Interviewer: What is the target, and where does the binder sit?

Designer: It is the SH2 domain of the zebrafish tyrosine kinase JAK1. The binder, a nanobody, is modelled against a helix and the neighbouring strands. All structures here are computed, and every effect on binding is a prediction from how a model rates the interface, with nothing measured.

Interviewer: The target sequence is: GCHGPICTEYAIHKLRQEGNEEGTYVLRWSCTEYNFIIMTVVCIELDLCESRPVPQYKNFQIETSPQGYRLYGTDTFRPTLKELLEHLQGQLLRTDNLRFQLRRCC

The starting nanobody is: QVQLVESGGGLVQAGGSLRLSCAASRSFSSLAIVGWYRQAPGKQRELVADILSPDVIFYADSVKGRFTIARDNAKNTAYLQMNSLKPEDTAVYYCNAVKRGDYYRYLWGQGTQVTVSS

Co-folded model of the target and the binder:
């Protein structure tokens, strides 16, 4: 079976083939939890003191339920995955030391 | 801090072969993906080959059948065997890796020049 680190590394492998631009993402079902979609996103690290930003990869969990789809840890469900993704694309997202704006699915 | 060091570049005639090496300063097992990019003068940097595992490997169309990537975790090294070299393969070749951790992060080498003469 598929587990988190192996699944994540395959997603990263795909993102690298697709050009690896900030905000490019891959969706996949969780290998460990039934009702979650995992979104792996190319992000920019904010605190790096180098001459140029270095891309990084962050997983986000999208909860699925009869109420719809939401980013795990938020209060808002959307009826469809498309609507959730369109909502997220309108935002500059930050978590910890990373930022990103969703651009396209691979 | 993990550092990547490339070696094996040089001048070679068309049709020849070179083997590039990429050694990590710390345990290679912490590197989820290792790959090679190249950048010719006036061109954008492009992914040449990528290895996740022996069964999950990517090659750019321009090098398929001529280049082979491998990684040897026991030696903390990845290799790019380049056969049937063409002048179009002339570029600076960069080792790149994705390091495991709380976040998956890029590491770059400083590059090694490959020059293929007619």
């Amino acid at each position: 079976g598929c587990h988190g680190p192996i699944c994540t590394e395959y997603a990263i492998h795909k993102l690298r083939q697709e050009g690896n631009e900030e905000g490019t993402y891959v969706l996949r079902w969780s290998c460990t939890e039934y009702n979650f979609i995992i979104m792996t996103v190319v992000c920019i690290e904010l605190d790096l003191c180098e001459s140029r930003p270095v891309p990084q990869y962050k997983n986000f969990q999208i909860e699925t339920s009869p109420q719809g789809y939401r980013l795990y840890g938020t209060d808002t469900f959307r009826p469809t995955l498309k609507e959730l993704l369109e909502h997220l694309q309108g935002q500059l997202l930050r978590t910890d030391n990373l930022r990103f704006q969703l651009r396209r699915c691979c | 801090q993990v550092q990547l060091v490339e070696s094996g570049g040089g001048l070679v005639q068309a049709g020849g072969s070179l083997r590039l090496s990429c050694a990590a300063s710390r345990s290679f097992s912490s590197l989820a993906i290792v790959g090679w990019y190249r950048q010719a003068p006036g061109k954008q940097r492009e992914l040449v080959a990528d290895i996740l595992s022996p069964d999950v490997i990517f090659y750019a169309d321009s090098v398929k059948g001529r280049f082979t990537i491998a990684r040897d975790n026991a030696k903390n090294t990845a290799y790019l065997q380049m056969n049937s070299l063409k002048p179009e393969d002339t570029a600076v070749y960069y080792c790149n890796a994705v390091k495991r951790g709380d976040y998956y992060r890029y590491l770059w080498g400083q590059g090694t020049q490959v020059t293929v003469s007619s």

Numbering each chain sequentially, how do they meet?

Designer: CDR1 and CDR2 face the target helix, which presents Glu9, Tyr10, Ile12, His13 and Arg16. CDR3 spans that helix and the target strand around Tyr57. Each trial alters the best design so far, the parent.

Interviewer: What does V98R do in CDR3?

Designer: It underperforms badly in silico. Binder Val98 rests against target Ile12 and Arg16, whereas the variant cannot be placed reliably. A long, positive side chain probably crowds this spot and repels that arginine.

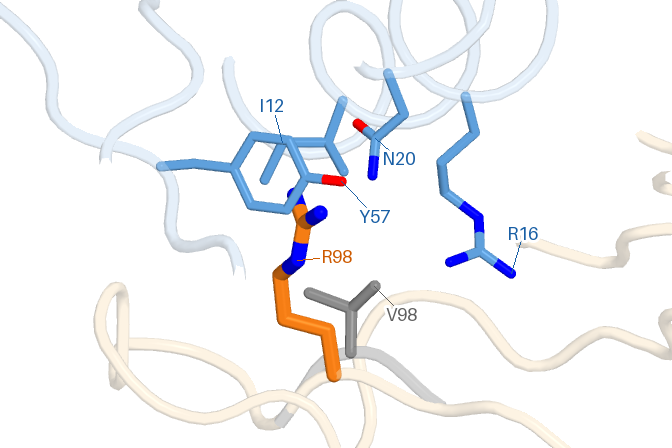
V98R overlaid on the parent's pose, with the old side chain gray, the new one orange, and target Ile12, Arg16, Asn20 and Tyr57 blue. Here and below, any dashes link polar atoms that lie close in one sampled model; the text follows the consensus of the predictions, so the two can differ.

Interviewer: And I57R/Y106E?

Designer: The pair is predicted to strengthen binding and is carried forward. In CDR3, Glu106 keeps the tyrosine's hydrogen bonds to target Asn20 and Tyr57, and turns the one to Arg16 into a salt bridge. CDR2 position 57 only grazes target His13 either way. A slimmer polar residue at 106 may fit better, though neither change is tested alone.

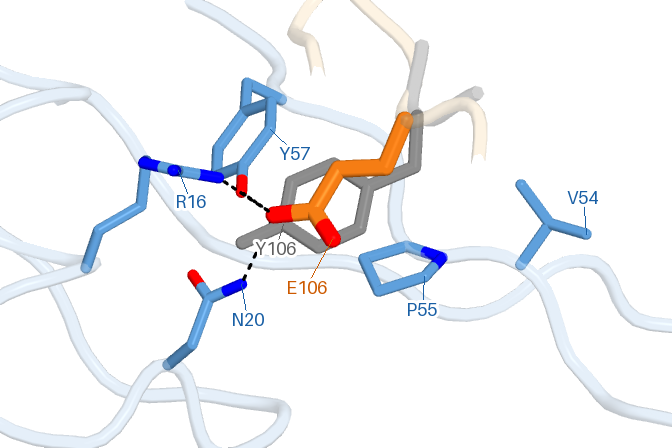
Y106E beside target Arg16, Asn20, Pro55 and Tyr57.

Interviewer: What about N96Q/R105M, both in CDR3?

Designer: It is far inferior by the score. Binder Asn96 hydrogen-bonds to target Arg16, and binder Arg105 lies loosely near target Glu45. The variant has no dependable pose, so either the longer amide or the lost charge could be responsible.

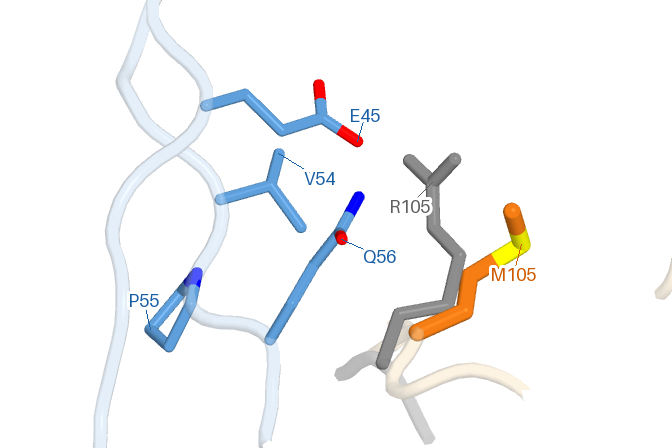
R105M overlaid on the parent's pose, near target Glu45 and Gln56.

Interviewer: How does L52I/Y104N fare?

Designer: It is predicted to weaken binding sharply. In CDR3, Tyr104 lies against target Thr8, Glu9, Ile12 and Tyr57; asparagine keeps Ile12 and Tyr57 but loses the rest, including a hydrogen bond to Glu9. In CDR2, Ile52 trades target Tyr10 for His13. Losing the ring's broad surface is a plausible cause, but the changes are not separated.

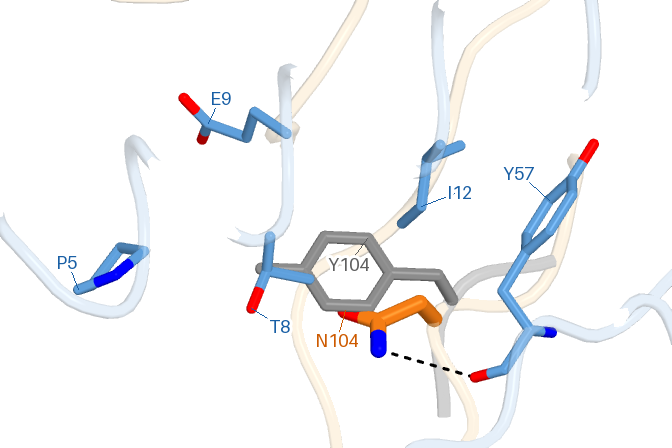
Y104N among target Thr8, Glu9, Ile12 and Tyr57.

Interviewer: And D55E in CDR2?

Designer: It is about level by the score, so the parent stays. Neither acid makes a lasting contact with the target, which probably explains why the extra length matters little.

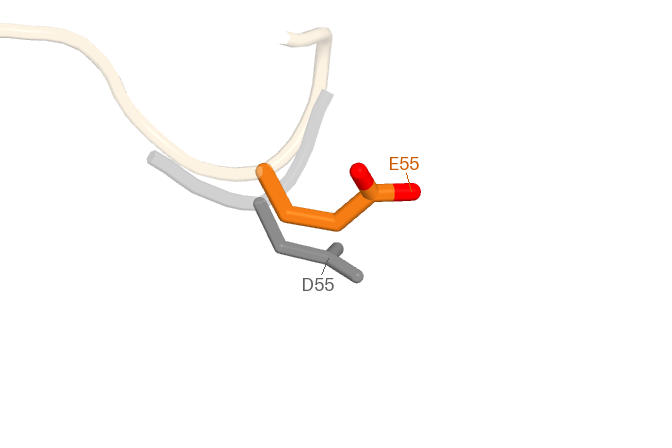
D55E, with no target residue close enough to draw.

Interviewer: What does R105L do?

Designer: It underperforms heavily in silico. Binder Arg105 only brushes target Glu45 and Val54 through Gln56, while leucine settles against Gln56, so the contacts do not explain the drop. A positive charge near target Glu45 may matter even without a steady salt bridge.

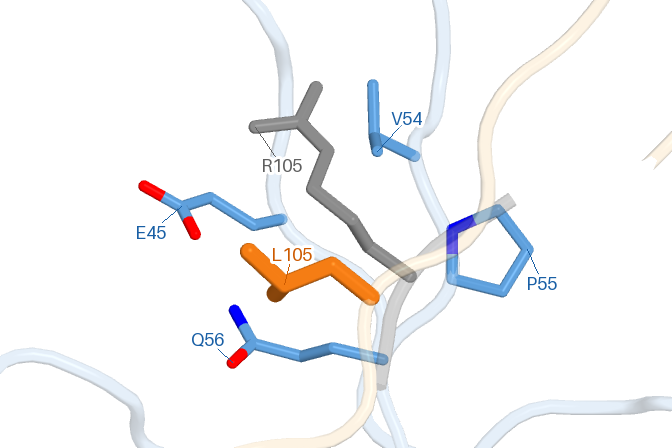
R105L beside target Glu45, Val54, Pro55 and Gln56.

Interviewer: What about I33V/V98A?

Designer: Predicted binding is much weaker. Ile33 in CDR1 and Val98 in CDR3 both cover target Ile12 and Arg16, and with both shortened no reliable arrangement emerges. They may leave a hollow over the helix, though their shares are unknown.

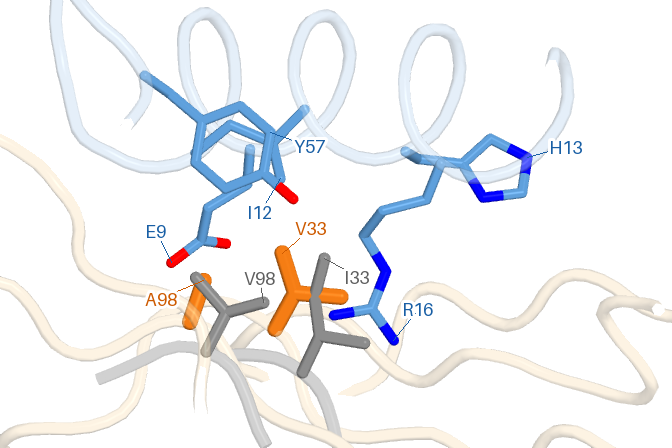
I33V/V98A with target Ile12, His13, Arg16 and Tyr57.

Interviewer: And D50Y/Y104T?

Designer: By the score, it is far inferior. In the parent, CDR2's Asp50 forms a salt bridge with target Arg16 and a hydrogen bond with His13, while binder Tyr104 pairs backbone to backbone with target Tyr57. The variant's placement is uncertain; losing the acid, the ring at 104, or both could explain it.

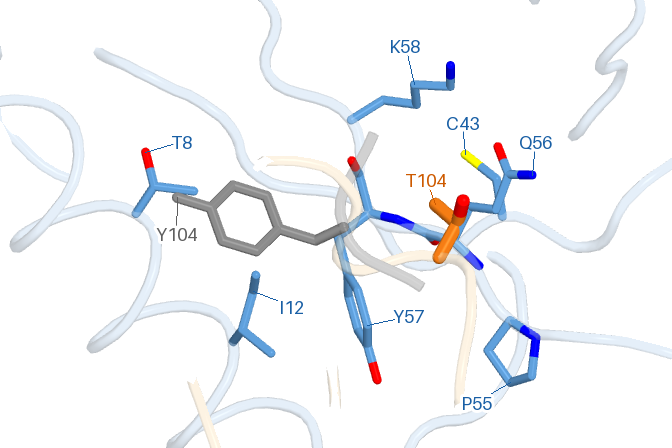
Y104T overlaid on the parent's pose, near target Thr8, Ile12 and Tyr57.

Interviewer: How does F58P fare in CDR2?

Designer: Predicted binding is essentially unchanged, and the parent stays. Binder Phe58 touches target Gln17, whereas proline meets His13. Elsewhere, some packing on the target helix is lost and CDR3 gains contact with target Lys58 and Leu98, perhaps in compensation.

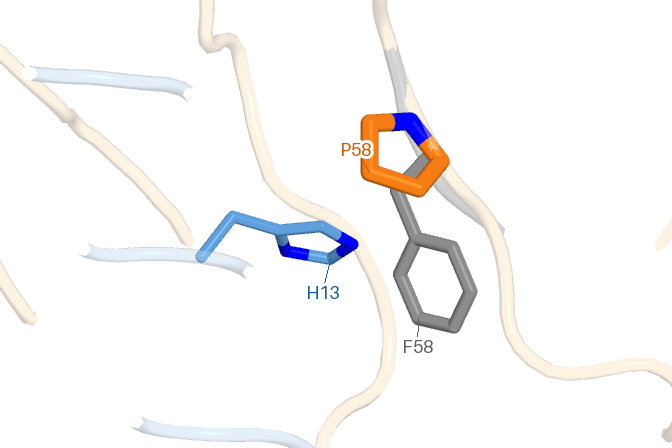
F58P near target His13, with the parent overlaid on the new pose.

Interviewer: And F58H?

Designer: It also ties in silico and is not kept. Histidine makes the same switch from target Gln17 to His13, suggesting that the phenyl ring is dispensable.

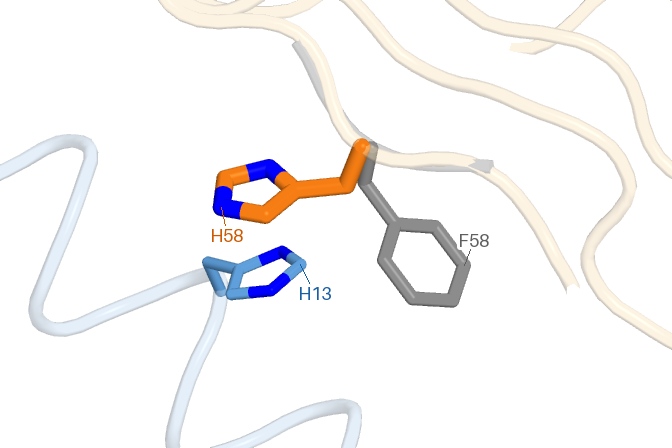
F58H near target His13, with the parent overlaid on the new pose.

Interviewer: What about R57S/F58N?

Designer: It is comparable by the score, leaving the parent in place. Binder Ser57 skims target His13 as arginine does, while binder Asn58 keeps contact with target Gln17 and adds a hydrogen bond to His13. This stretch of CDR2 seems tolerant.

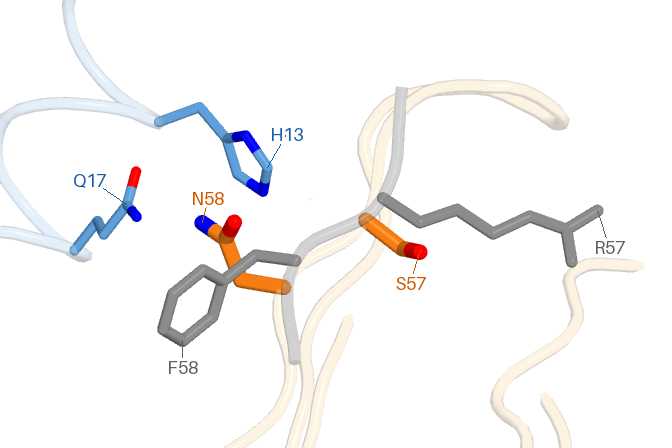
R57S/F58N beside target His13 and Gln17.

Interviewer: What does Y103V do in CDR3?

Designer: It outperforms the parent in silico and replaces it. Binder Tyr103 contacts target Gln56 and Lys58 and hydrogen-bonds to target Asp96. Valine keeps only Gln56 of these and adds target Leu98. A compact hydrophobic side chain may suit that leucine, although packing on the helix also shifts and binder Tyr104 loses its hydrogen bond to target Glu9.

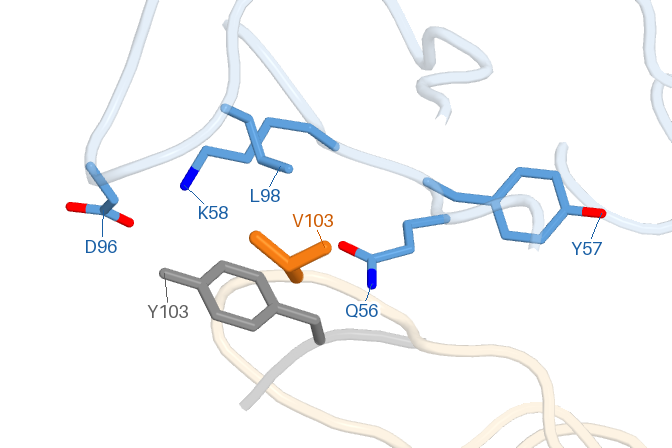
Y103V among target Gln56, Lys58, Asp96 and Leu98.

Interviewer: And L52R/E106V?

Designer: The pair is predicted to weaken binding greatly. Binder Val106 cannot make glutamate's side-chain bonds to target Arg16, Asn20 and Tyr57, though its backbone bonds to Gln56. Binder Arg52 touches target Glu9 and His13 as leucine does. Lost polarity at 106 or added charge and length at 52 could be the cause.

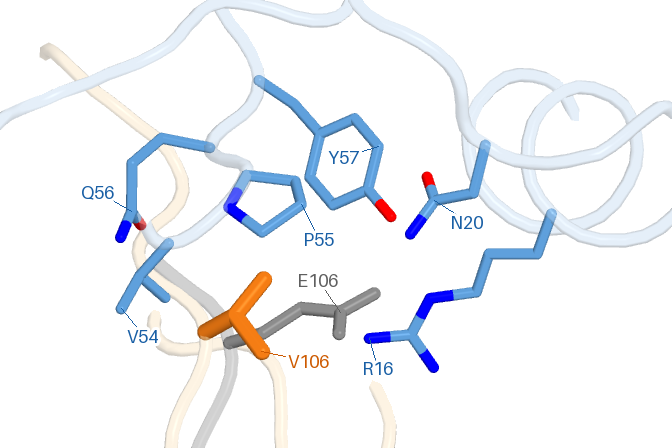
E106V beside target Arg16, Asn20, Gln56 and Tyr57.

Interviewer: How does S53N fare in CDR2?

Designer: It makes little difference by the score and is dropped. Serine has no stable partner and asparagine only just reaches target Tyr10, so the position looks peripheral.

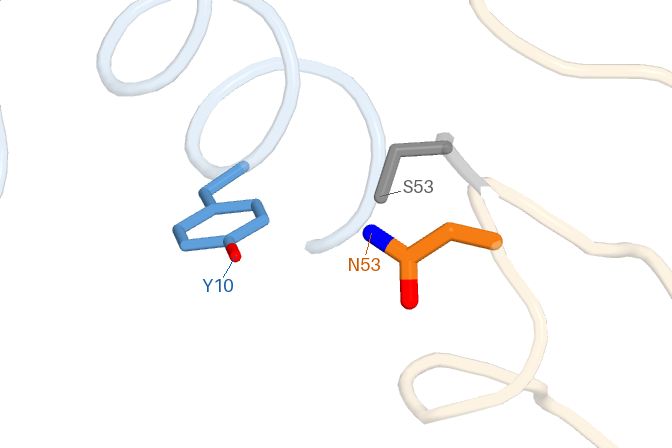
S53N near target Tyr10.

Interviewer: What about N96R/Y104V?

Designer: In silico, it underperforms severely. It replaces the binder asparagine bonded to target Arg16 and the ring covering target Thr8, Ile12 and Tyr57, and no trustworthy pose results. Charge repulsion and lost packing are both plausible.

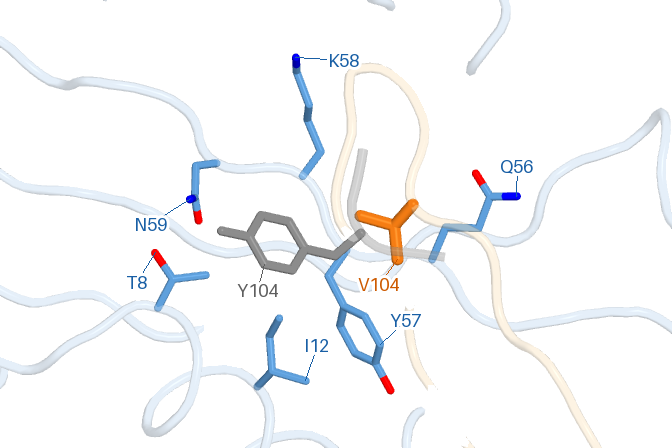
Y104V overlaid on the parent's pose, near target Thr8, Ile12 and Tyr57.

Interviewer: And I33V/R105W?

Designer: It is far inferior by the score. Binder Val33 keeps target Arg16 but loses isoleucine's reach to Glu9 and Ile12. Binder Arg105 has a salt bridge with target Glu45 in this parent, and tryptophan offers only packing instead. Either loss could matter.

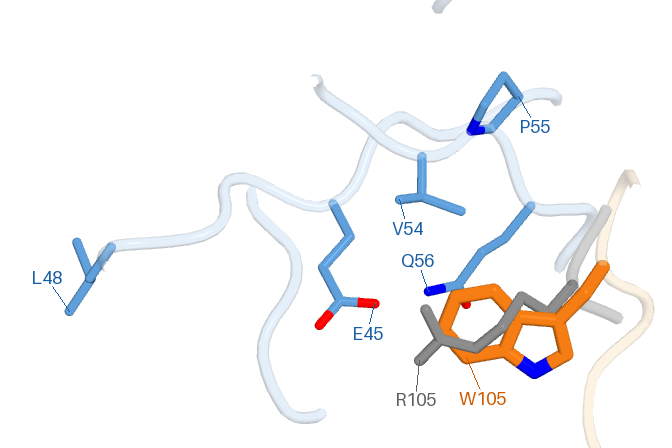
R105W beside target Glu45, Val54 and Gln56.

Interviewer: What does A32F do in CDR1?

Designer: It is predicted to weaken binding. Alanine touches target Glu9, and phenylalanine adds Ile12, yet binder Ile33 loses target Glu9 and framework Tyr37 loses target Arg16. The bulk may nudge the nanobody into a poorer fit.

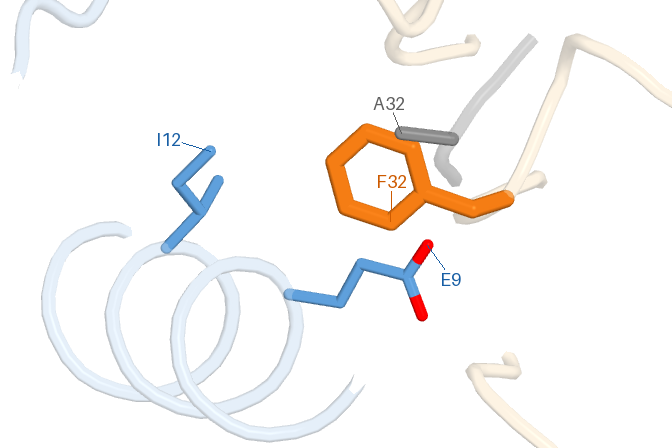
A32F beside target Glu9 and Ile12.

Interviewer: How does V56I/E106Q fare?

Designer: It is superior by the score and becomes the parent. In CDR2, Ile56 reaches target Tyr10, where valine has no stable contact. Binder Gln106 gives up the salt bridge to target Arg16 and the bonds to Asn20 and Tyr57. Instead it hydrogen-bonds to the backbone of target Pro55, and its own backbone bonds to target Gln56. The added packing, the strand bonds or both may account for the gain.

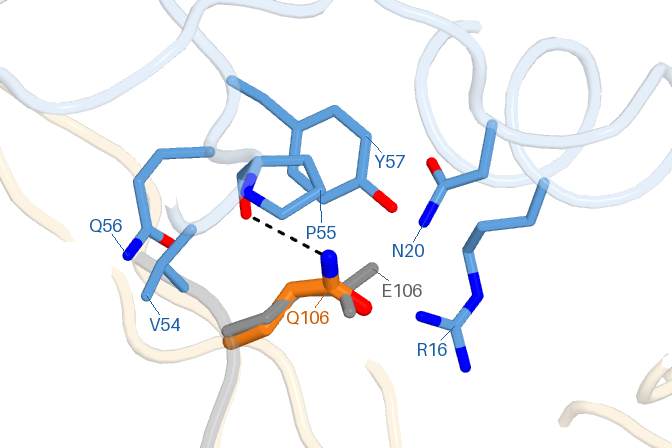
E106Q among target Arg16, Pro55, Gln56 and Tyr57.

Interviewer: And A32K/N96D?

Designer: It underperforms in silico. Binder Lys32 touches target Glu9 as alanine does, with no salt bridge, while binder Asp96 turns a hydrogen bond with target Arg16 into one. Those contacts do not explain the decline, but the packing lost with A32F is lost again, hinting that size at 32 is costly.

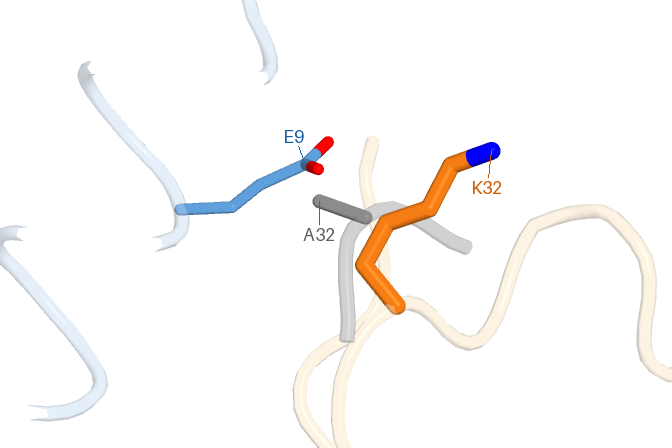
A32K beside target Glu9.

Interviewer: Which design is best overall?

Designer: The one carrying V56I/I57R/Y103V/Y106Q relative to the start. It is far superior to the starting nanobody by the score, and its interface is confidently predicted. Its sequence is: QVQLVESGGGLVQAGGSLRLSCAASRSFSSLAIVGWYRQAPGKQRELVADILSPDIRFYADSVKGRFTIARDNAKNTAYLQMNSLKPEDTAVYYCNAVKRGDVYRQLWGQGTQVTVSS

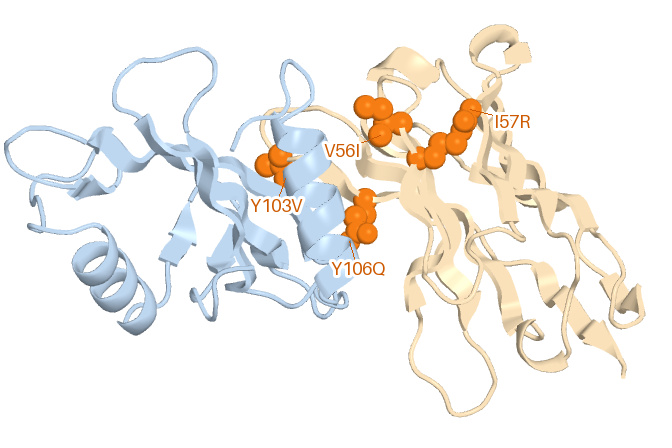
The final complex, with the target pale blue, the binder pale orange and the side chains that differ from the start as orange spheres.

Interviewer: What does this target want from a binder?

Designer: On the helix, the predictions favor close hydrophobic cover of target Ile12 by binder Ile33, Val98 and Tyr104, with that tyrosine also pairing with the target strand. Target Arg16 is met by an acid at binder position 50 and a short amide at 96, and target Tyr10 by aliphatic side chains at binder 52 and 56. Much of this rests on paired changes, so individual contributions remain uncertain.

Along the strands, they favor a compact hydrophobic residue at binder 103, arginine at 105 facing target Glu45, and a polar residue such as glutamine at 106, where a salt bridge appears optional. Binder positions 53, 55, 57 and 58 tolerate the substitutions tried.

The predictions argue against bulk at binder 32, arginine at 98 and hydrophobic replacements at 105, and more tentatively against shrinking 33 or 104. An added contact or salt bridge does not by itself mean stronger predicted binding, so the surrounding fit needs preserving too.